Supplementary Note: Sequential substitutions in an 80-residue minibinder against a DUF523 domain-containing protein

The target is a DUF523 domain-containing protein; the sequence shown may be one domain of it. All structures and binding outcomes below come from computation; none has been measured.

Target sequence: MIGISACLGGLICRYDGQQKAVPALKKLVDEGKAIMVCPEVMGGLPTPRPPAEIVGGNGMAVWHGHAKVVTVTGEDVTKAYQEGAVKAYQKLREHKIDTVIMKAKSPSCGVHLIYDGCFTGTLEEGMGVATAYFIQQQMTVLSDEEWLEMRGESNGNRENEPNECTF

Starting binder sequence: NKIRREFILLYIYITKLYVQSMRLSPKYEKELYKAYNKFMKAYRKFFKADDKDLEKYAKKVYKAADEFIKLAEKVEKEAQ

Backbone model:
């Protein structure tokens, strides 16, 4: 059993109220083989909500006290992001899950890339607050693209595979 | 593709080594973070590369991984 960010499983939990379902991951949820988490909602944040970015580093820097999560309107939401990460981790551990699949470039669930904290749409190397927490807890964090590649479902047309739909 | 799957396993290994090294010696935080991000940048470019370019980018990932592992070994030795 694996964990996934809720938007990959088809639940609307993004800051903008949209979903980014991945059909193969949604199928695992429907079959009871995956558990959804949304750390931002679990931290008490609404859907929709103002966009936020990490200022001063990445998710690791947030946990070390060197960075914070700030909304585009200037509100410091660091505590909500951290509490949500802990609650999401607890839910995953209650089901003995050690692998989680993330996609969003969000300040919570970003994998490999996050926004740079300048609110200009610029991406940089990094990870979100929940991703950093999960990694610190020795969980395996993969992107949806990495997960599909491990299953052998990735080829030259990775996002739309009408003739290679396998698990 | 097989080489991408192998490098996903390398990413998992380097990331766990990063966490372990940070726990051993927080004074190396900046060095570890910089080396890890250099590895992750090379890894991300490799993962997204066209199949024809994979070997070229793989060499860069191995180089960054070797540099990170040497730093992690230094951190471990100093923690003993």
């Amino acid at each position: 059993m694996i964990g996934i960010s809720a938007c990959l499983g088809g639940l609307i939990c993004r800051y903008d109220g949209q979903q980014k379902a991945v059909p193969a991951l949604k199928k695992l949820v429907d079959e009871g083989k995956a558990i959804m988490v949304c750390p931002e909602v679990m931290g008490g944040l609404p859907t929709p909500r103002p966009p936020a970015e990490i200022v001063g580093g990445n998710g690791m820097a947030v946990w070390h006290g060197h960075a914070k999560v700030v909304t585009v309107t200037g509100e410091d939401v660091t505590k909500a992001y951290q509490e949500g990460a802990v609650k999401a981790y607890q839910k995953l551990r209650e089901h003995k899950i050690d692998t989680v699949i993330m996609k969003a470039k969000s300040p919570s669930c970003g994998v490999h890339l996050i926004y740079d904290g300048c609110f200009t749409g610029t991406l940089e190397e990094g990870m979100g607050v929940a991703t950093a927490y999960f990694i610190q807890q020795q969980m395996t964090v993969l992107s949806d693209e990495e997960w599909l590649e491990m299953r052998g479902e990735s080829n030259g047309n990775r996002e739309n595979e009408p003739n290679e739909c396998t698990f | 593709n097989k080489i991408r799957r192998e490098f996903i396993l390398l990413y998992i290994y380097i990331t766990k080594l990063y966490v372990q090294s940070m726990r051993l010696s927080p004074k190396y935080e900046k060095e570890l973070y910089k080396a890890y991000n250099k590895f992750m940048k090379a890894y991300r470019k490799f993962f997204k590369a066209d199949d024809k370019d994979l070997e070229k980018y793989a060499k860069k990932v191995y180089k960054a991984a070797d540099e990170f592992i040497k730093l992690a070994e230094k951190v471990e030795k100093e923690a003993q």

The starting design is a three-helix minibinder whose first two helices carry the modelled interface. Along helix 1, Arg4, Arg5, Ile8 and Leu9 lie against target helix residues Glu146, Glu149 and Met150, Tyr11 and Ile12 reach the strand Thr140 to Leu142, and Val19 meets Ile135 and Gln136. On helix 2, Tyr33 contacts target Asn58, Arg44 pairs with Glu125, and Tyr43, Phe47 and Lys48 face Glu145, Glu146 and Glu149. Helix 3 makes no steady contact. Each round modifies the parent sequence, meaning the best design so far.

Round 1. The substitutions are I8L + R23L + K41G. In the parent sequence, Ile8 packs against target Glu146, Glu149 and Met150, Arg23 hydrogen-bonds to the backbone of Gln136, and Lys41 lies along Glu125. Entry for I8L + R23L + K41G: relative to the parent sequence, predicted binding deteriorates sharply, and the parent is retained. Leu8 no longer reaches Glu149, Leu23 only packs on Gln136, and Gly41 all but leaves Glu125. Losing two cationic side chains beside a site rich in glutamate probably contributes, though the three effects cannot be separated.

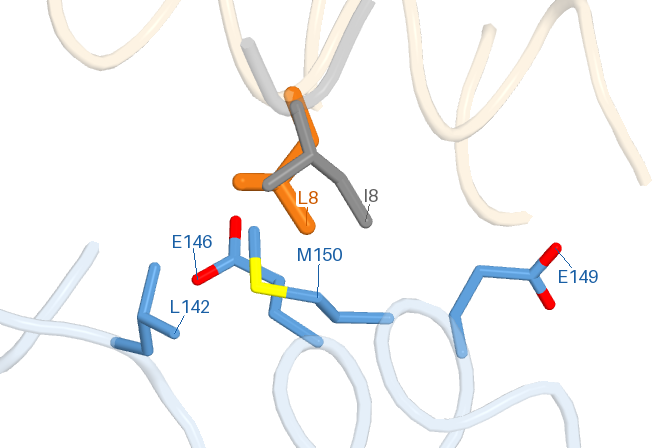
Close-up of I8L, with the old side chain gray, the new one orange and target residues Leu142, Glu146, Glu149 and Met150 blue. Throughout, dashed lines are the polar contacts of just the one model drawn; the description keeps to bonds found in a majority of the models.

Round 2. M22F + K34R + D66K changes one residue at the edge of the interface and two outside it. Met22, on helix 1, only grazes target His64; Lys34 and Asp66 have no steady target contact. With the parent sequence as the baseline, M22F + K34R + D66K is predicted to keep affinity for the target at about the same level, and it is not carried forward. Phe22 now packs on His64, while positions 34 and 66 remain without contact. The added aromatic contact seems to bring little by itself.

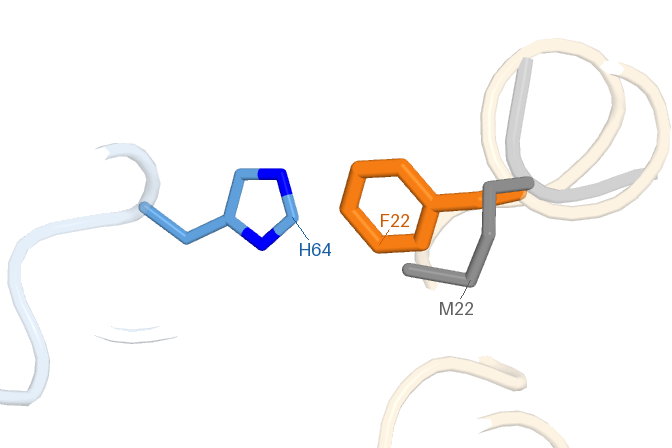
Close-up of M22F beside target residue His64.

Round 3. M22Y is tested alone, at the same helix 1 position where Met22 only grazes His64. M22Y yields a binder that, compared to the parent sequence, is predicted to grip the target more firmly, and it becomes the new parent. Tyr22 packs on His64. Nearby, Glu29 gains a hydrogen bond to His66, and Tyr33 bonds to the backbone of Asn58 instead of its side chain. Phenylalanine also packed on His64, so that contact alone does not explain the gain; the polar hydroxyl of tyrosine may matter, although no hydrogen bond from it is seen.

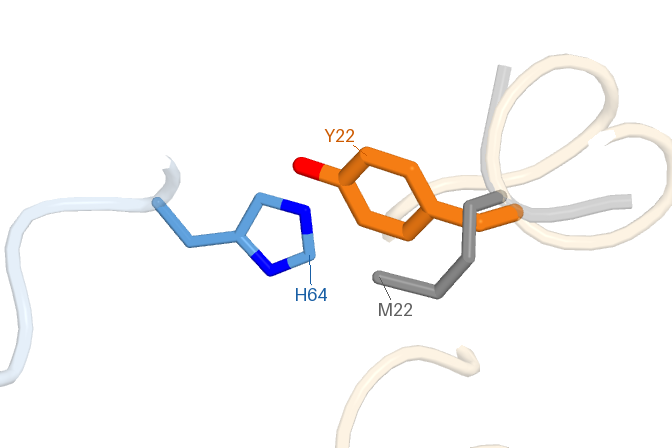
Close-up of M22Y beside target residue His64.

Round 4. R5Y + E29L + R23H alters both helices. Arg5 packs on target Glu149 and Met150, Arg23 hydrogen-bonds to the backbone of Gln136, and Glu29 packs on His64 and hydrogen-bonds to His66. Under R5Y + E29L + R23H, binding to the target is predicted to be much worse, so the parent sequence stands. Tyr5 keeps only Met150, His23 moves to Met60, and Leu29 has no steady contact. The likely cost is polar: a positive charge leaves the glutamates and an acid leaves the histidines.

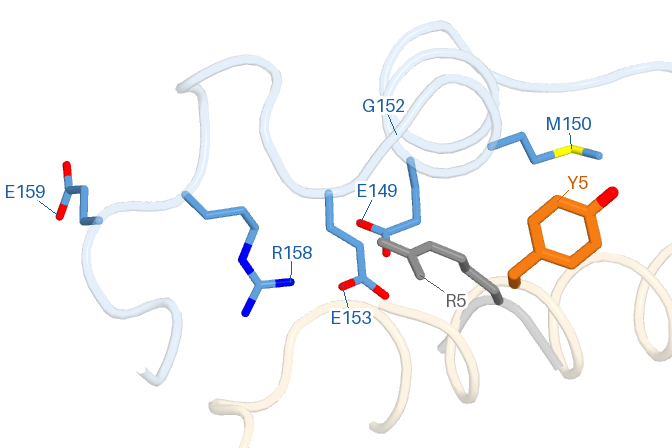
Close-up of R5Y, with target residues Glu149, Met150, Gly152, Glu153, Arg158 and Glu159.

Round 5. The substitutions are I12V + Y43F + E55D. Ile12 packs on target Thr140 and Leu142, Tyr43 packs on and hydrogen-bonds to Glu146, and Glu55, on helix 3, touches nothing steadily. Entry for I12V + Y43F + E55D: relative to the parent sequence, predicted binding deteriorates, and the parent is kept. Val12 loses Leu142, and Phe43 trades its hydrogen bond for packing on His112 and Glu146. Arg23 also loses its bond to the Gln136 backbone. The shorter valine probably fills the strand contact less well, but its share is not isolated.

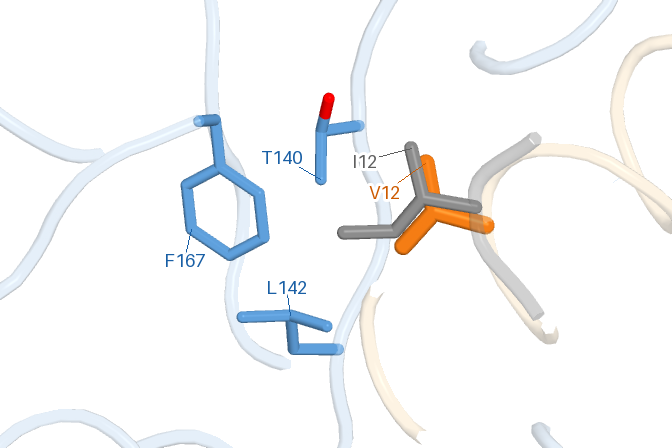
Close-up of I12V, with target residues Thr140, Leu142 and Phe167.

Round 6. I12V returns, now as I12V + N37H + F47L. Ile12 spans Thr140 and Leu142, Asn37 scarcely meets Asn58 of the target, and Phe47 packs on Glu145, Glu146 and Glu149. With the parent sequence as the baseline, I12V + N37H + F47L is predicted to lower affinity for the target and is set aside. Val12 again touches only Thr140, Leu47 keeps only Glu146, and His37 gains Glu125. Two smaller hydrophobic side chains leave less contact, a plausible cause of the loss.

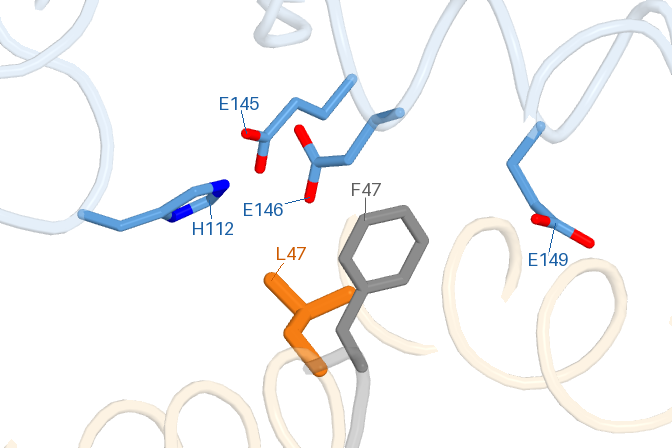
Close-up of F47L, with target residues His112, Glu145, Glu146 and Glu149.

Round 7. R5K + K16Y + K41N replaces three basic residues. Arg5 packs on Glu149 and Met150, Lys16 hydrogen-bonds to the backbone of Gln138, and Lys41 packs on Glu125. R5K + K16Y + K41N yields a binder that, compared to the parent sequence, is predicted to grip the target less firmly; the parent remains in place. Lys5 preserves both contacts and Asn41 gains a hydrogen bond to Glu125, but Tyr16 has no steady contact and Lys48 loses its salt bridge with Glu145. Reduced positive charge near the target's acids may be the common thread.

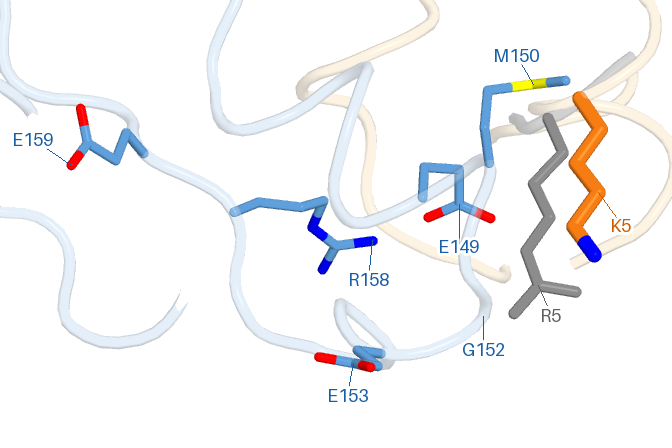
Close-up of R5K, with target residues Glu149, Met150, Gly152, Glu153, Arg158 and Glu159.

Round 8. N1K + L9M + Y11F acts at the start of the chain and on helix 1. The backbone of Asn1 hydrogen-bonds to Glu149, Leu9 makes slight contact with Met150, and Tyr11 packs on His112 and Leu142 while hydrogen-bonding to the Val141 backbone. Under N1K + L9M + Y11F, binding to the target is predicted to be much worse, and the parent sequence is unchanged. The binder shifts on the target. Met9 packs on Met150 and Phe11 on Val111, His112, Leu142 and Glu146, but phenylalanine cannot make the hydrogen bond to Val141, one likely part of the loss.

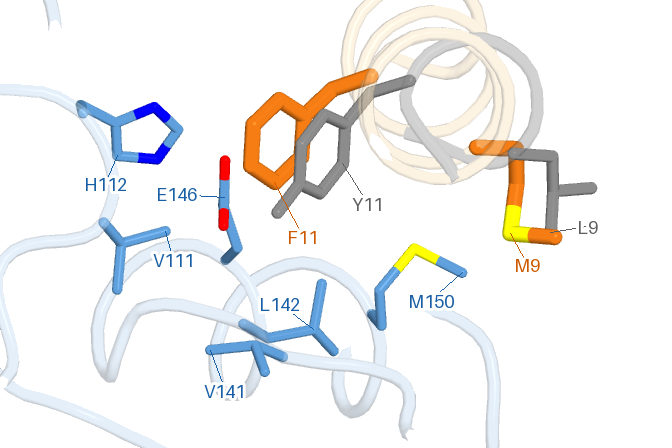
Close-up of Y11F and L9M, with target residues Val111, His112, Val141, Leu142, Glu146 and Met150.

Round 9. The substitutions are Y11R + R23N + K41R. Tyr11 packs on His112 and Leu142 and bonds to the Val141 backbone, Arg23 bonds to the Gln136 backbone, and Lys41 packs on Glu125. Entry for Y11R + R23N + K41R: relative to the parent sequence, predicted binding improves, and all three are carried forward. Arg11 keeps the Val141 bond and adds a salt bridge with Glu146, Asn23 hydrogen-bonds to His64, and Arg41 forms a salt bridge with Glu125. New charge pairs with target acids offer a reasonable explanation, though no single substitution can be credited.

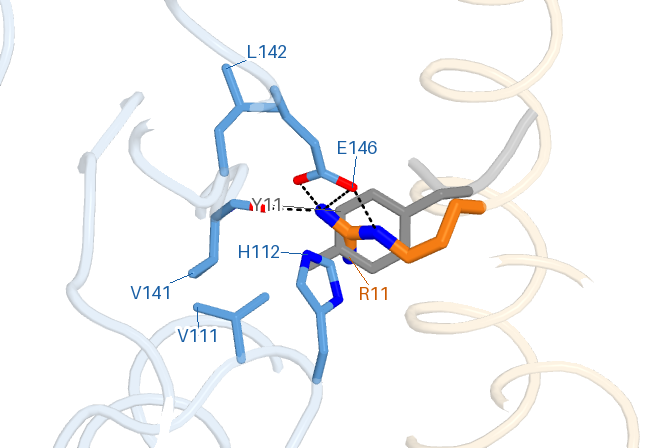
Close-up of Y11R, with target residues Val111, His112, Val141, Leu142 and Glu146.

Round 10. R4Y + R44M + K48I removes three basic side chains. Arg4 packs on Glu149, Arg44 packs on His112 and Leu113 and forms a salt bridge with Glu125, and Lys48 now has no steady contact. With the parent sequence as the baseline, R4Y + R44M + K48I is predicted to lower affinity for the target, and it is dropped. Tyr4 still packs on Glu149, Met44 packs on His112, Leu113, Glu125 and Phe167, and Ile48 just reaches Pro162. Met44 gains packing but cannot replace the salt bridge, which may account for part of the loss.

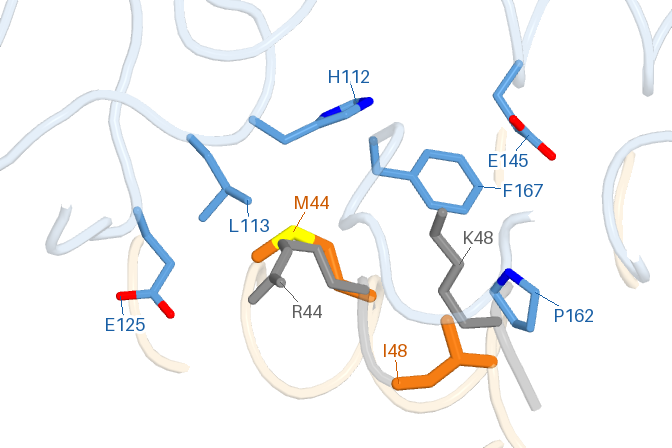
Close-up of R44M and K48I, with target residues His112, Leu113, Glu125, Glu145, Pro162 and Phe167.

Round 11. M40Y is a single substitution on helix 2, where Met40 packs on target His112 and Glu125. M40Y yields a binder that, compared to the parent sequence, is predicted to grip the target less firmly, so methionine stays. Tyr40 meets the same two residues, but Tyr18 loses its hydrogen bond to Asn58, and Tyr33 loses its packing on Asn58 and its bond to Glu124. The bulkier, more rigid ring may disturb these neighbours.

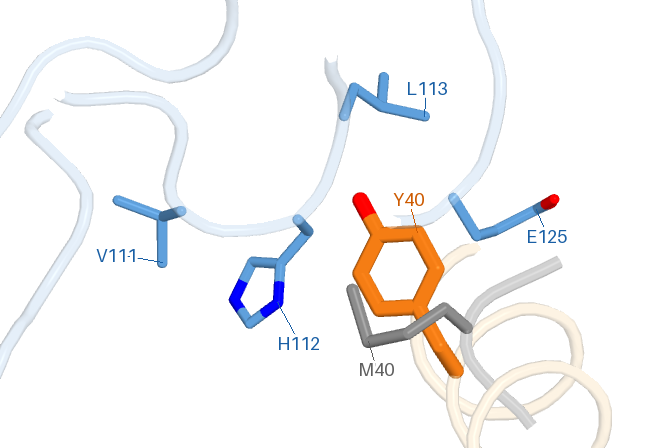
Close-up of M40Y, with target residues Val111, His112, Leu113 and Glu125.

Round 12. P26E is also tested alone, in the loop between helices 1 and 2, where Pro26 only brushes His64. Under P26E, binding to the target is predicted to be essentially unaffected, and the parent sequence is retained. Glu26 packs on His66 instead. An acid near histidines is chemically reasonable, but at this edge position the extra contact appears to count for little.

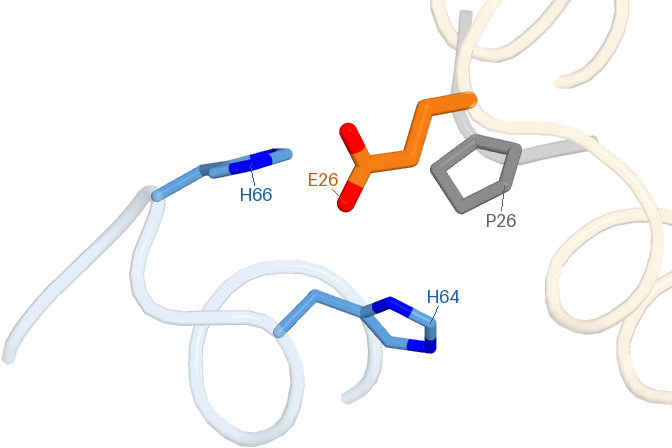
Close-up of P26E, with target residues His64 and His66.

Round 13. R5P + I12P + E29Q places two prolines in helix 1. Arg5 packs on Glu149, Met150 and Glu153, with a salt bridge to Glu153 and a hydrogen bond to the Glu149 backbone; Ile12 packs on Thr140 and Leu142; Glu29 packs on and hydrogen-bonds to His66. Entry for R5P + I12P + E29Q: relative to the parent sequence, predicted binding deteriorates, and none is adopted. Pro5 keeps only Met150, Pro12 keeps both its contacts, and Gln29 only skims His64. Proline fits poorly within helices, and the charge at position 5 is gone; either could contribute.

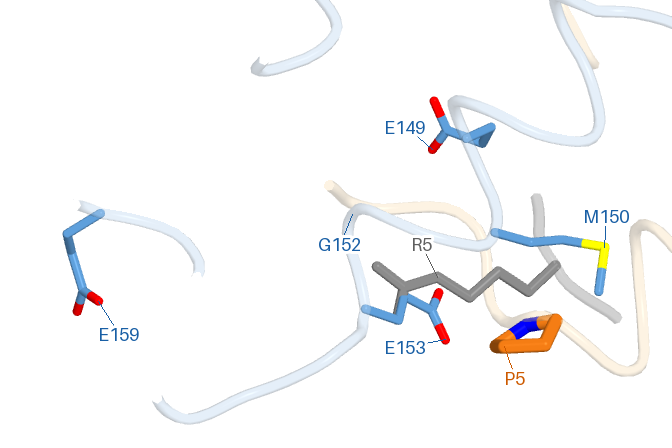
Close-up of R5P, with target residues Glu149, Met150, Gly152, Glu153 and Glu159.

Round 14. The substitutions are T15S + Y43F + F47R. Thr15 packs on target Ile135, Tyr43 hydrogen-bonds to Glu146, and Phe47 packs on Glu145, Glu146 and Glu149. With the parent sequence as the baseline, T15S + Y43F + F47R is predicted to raise affinity for the target, and the combination becomes the parent. Ser15 hardly meets Ile135, Phe43 packs on His112, and Arg47 forms a salt bridge with Glu145. Exchanging a hydrophobic ring for a positive charge among glutamates is the most evident chemical benefit, but the three effects remain unseparated.

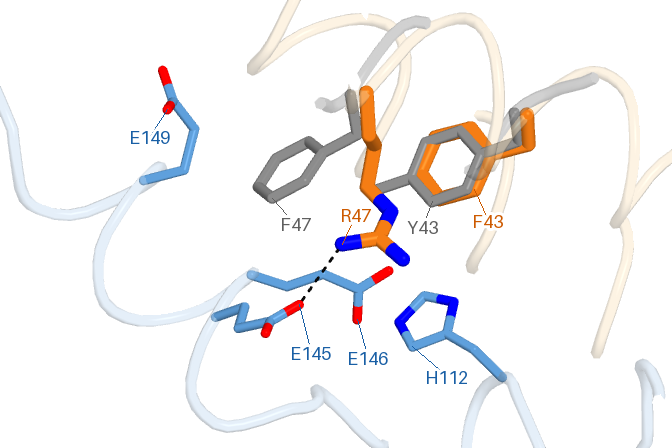
Close-up of F47R and Y43F, with target residues His112, Glu145, Glu146 and Glu149.

Round 15. I12T + Y18S + N23R changes three helix 1 contacts. Ile12 packs on Thr140 and Leu142, Tyr18 hydrogen-bonds to Asn58 and packs on Met60 and Met127, and Asn23 hydrogen-bonds to His64 and Gln136. I12T + Y18S + N23R yields a binder that, compared to the parent sequence, is predicted to grip the target less firmly, and it is not kept. Thr12 makes only slight strand contacts, Ser18 retains Met60 alone, and Arg23 packs on Gln136 without the hydrogen bonds. Smaller side chains at 12 and 18 probably leave hydrophobic target surface less well covered.

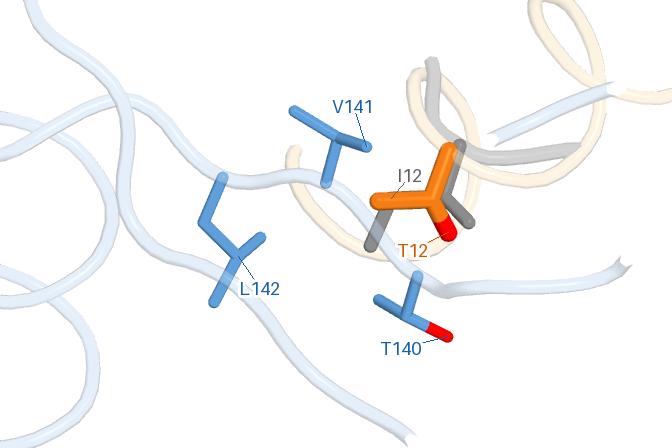
Close-up of I12T, with target residues Thr140, Val141 and Leu142.

Round 16. R4P + R5D + S15P again puts proline in helix 1. Arg4 packs on Glu149, Arg5 packs on Glu149, Met150 and Glu153 with a salt bridge to Glu153, and Ser15 lies near Ile135. Under R4P + R5D + S15P, binding to the target is predicted to be much worse, and the parent sequence stays. Pro4 and Asp5 have no steady contact, Ile8 loses Glu146 and Glu149, and only Pro15 gains, packing on Ile135. Asp5 would put negative charge near target glutamates, a likely source of repulsion.

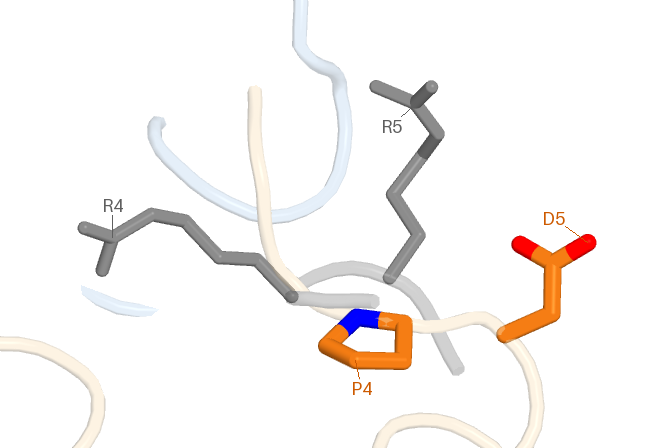
Close-up of R5D and R4P, with the old binder laid onto the new pose and no target residue close enough to be drawn.

Round 17. The substitutions are Q20E + F43K + R47Y. Gln20 barely meets Gln138, Phe43 packs on His112, and Arg47 forms a salt bridge with Glu145. Entry for Q20E + F43K + R47Y: relative to the parent sequence, predicted binding persists nearly unchanged, and the parent is kept. Glu20 is no closer to Gln138, Lys43 hydrogen-bonds to His112 and to the Phe167 backbone, and Tyr47 packs on Phe167. The new polar contacts of Lys43 may offset the salt bridge lost at 47.

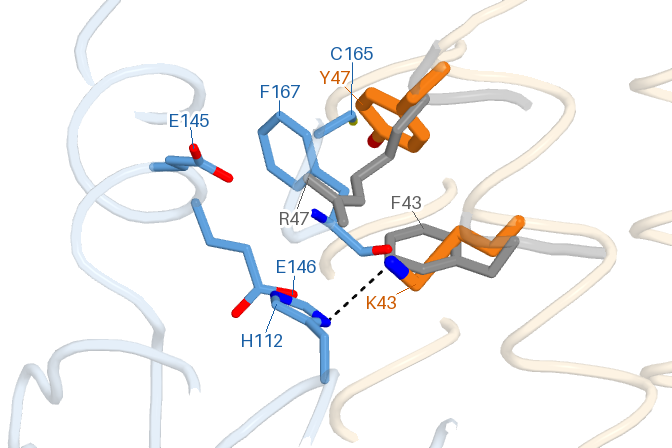
Close-up of F43K and R47Y, with target residues His112, Glu145, Glu146, Cys165 and Phe167.

Round 18. Y18W is made alone on helix 1, where Tyr18 hydrogen-bonds to Asn58 and packs on Met60 and Met127. With the parent sequence as the baseline, Y18W is predicted to lower affinity for the target, and tyrosine remains. Trp18 packs on Asn58, Met60 and Met127, but the hydrogen bond to Asn58 is gone, as is the one from Glu29 to His66. Larger aromatic surface apparently does not compensate for lost polar contacts.

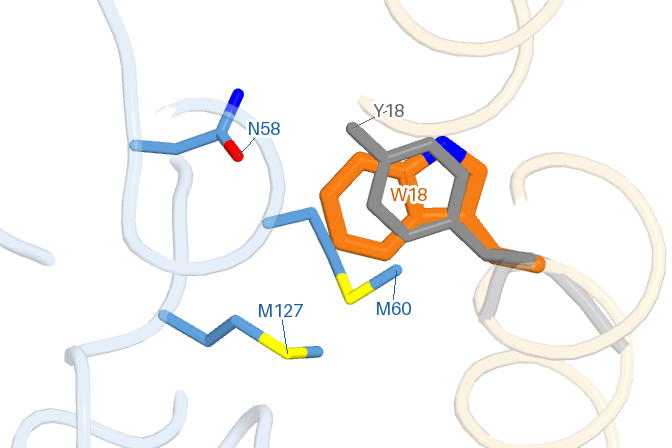
Close-up of Y18W, with target residues Asn58, Met60 and Met127.

The best design overall is the parent sequence established in round 14. It carries M22Y, Y11R, R23N, K41R, T15S, Y43F and F47R, and its predicted binding is far better than that of the starting design.

Final binder sequence: NKIRREFILLRIYISKLYVQSYNLSPKYEKELYKAYNKFMRAFRKFRKADDKDLEKYAKKVYKAADEFIKLAEKVEKEAQ

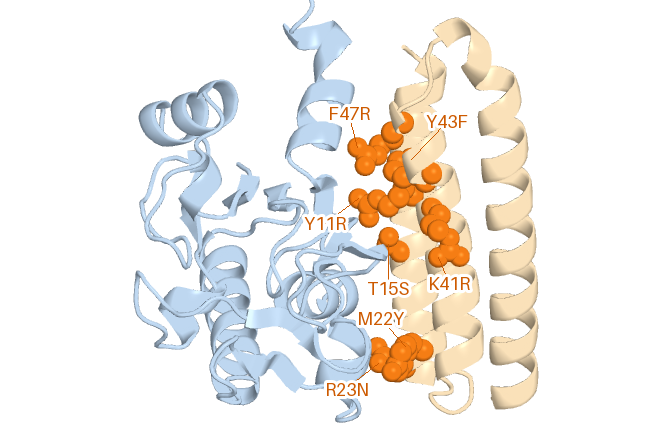
The whole final complex, with the target pale blue, the binder pale orange and the side chains that differ from the start shown as orange spheres.

What this target wants from a binder, as far as the predictions show, is positive charge facing its glutamates and well-fitted hydrophobic or aromatic contacts between them. Arginine is favored at binder positions 5, 11, 41, 44 and 47, near Glu153, Glu146, Glu125 and Glu145, although every test at these positions included other substitutions. Tyr47 came through without a clear loss alongside Lys43, so arginine at 47 is not strictly required. Position 12 favors isoleucine against Thr140 and Leu142: valine, threonine and proline all appear in weaker combinations.

The single substitutions speak more plainly. Tyrosine is favored over methionine at 22, tyrosine over tryptophan at 18, and methionine over tyrosine at 40, while position 26 tolerates either proline or glutamate. Near the target's histidines, Asn23 and Glu29 suit the final design, with less certainty because their alternatives were tested in groups. Position 43 depends on its setting: phenylalanine appears in both a weaker and a stronger combination, and lysine in a neutral one. The predictions advise against stripping positive charge from the acidic face, placing an acid at position 5, putting proline within helix 1, or enlarging a side chain without regard to its neighbours' hydrogen bonds.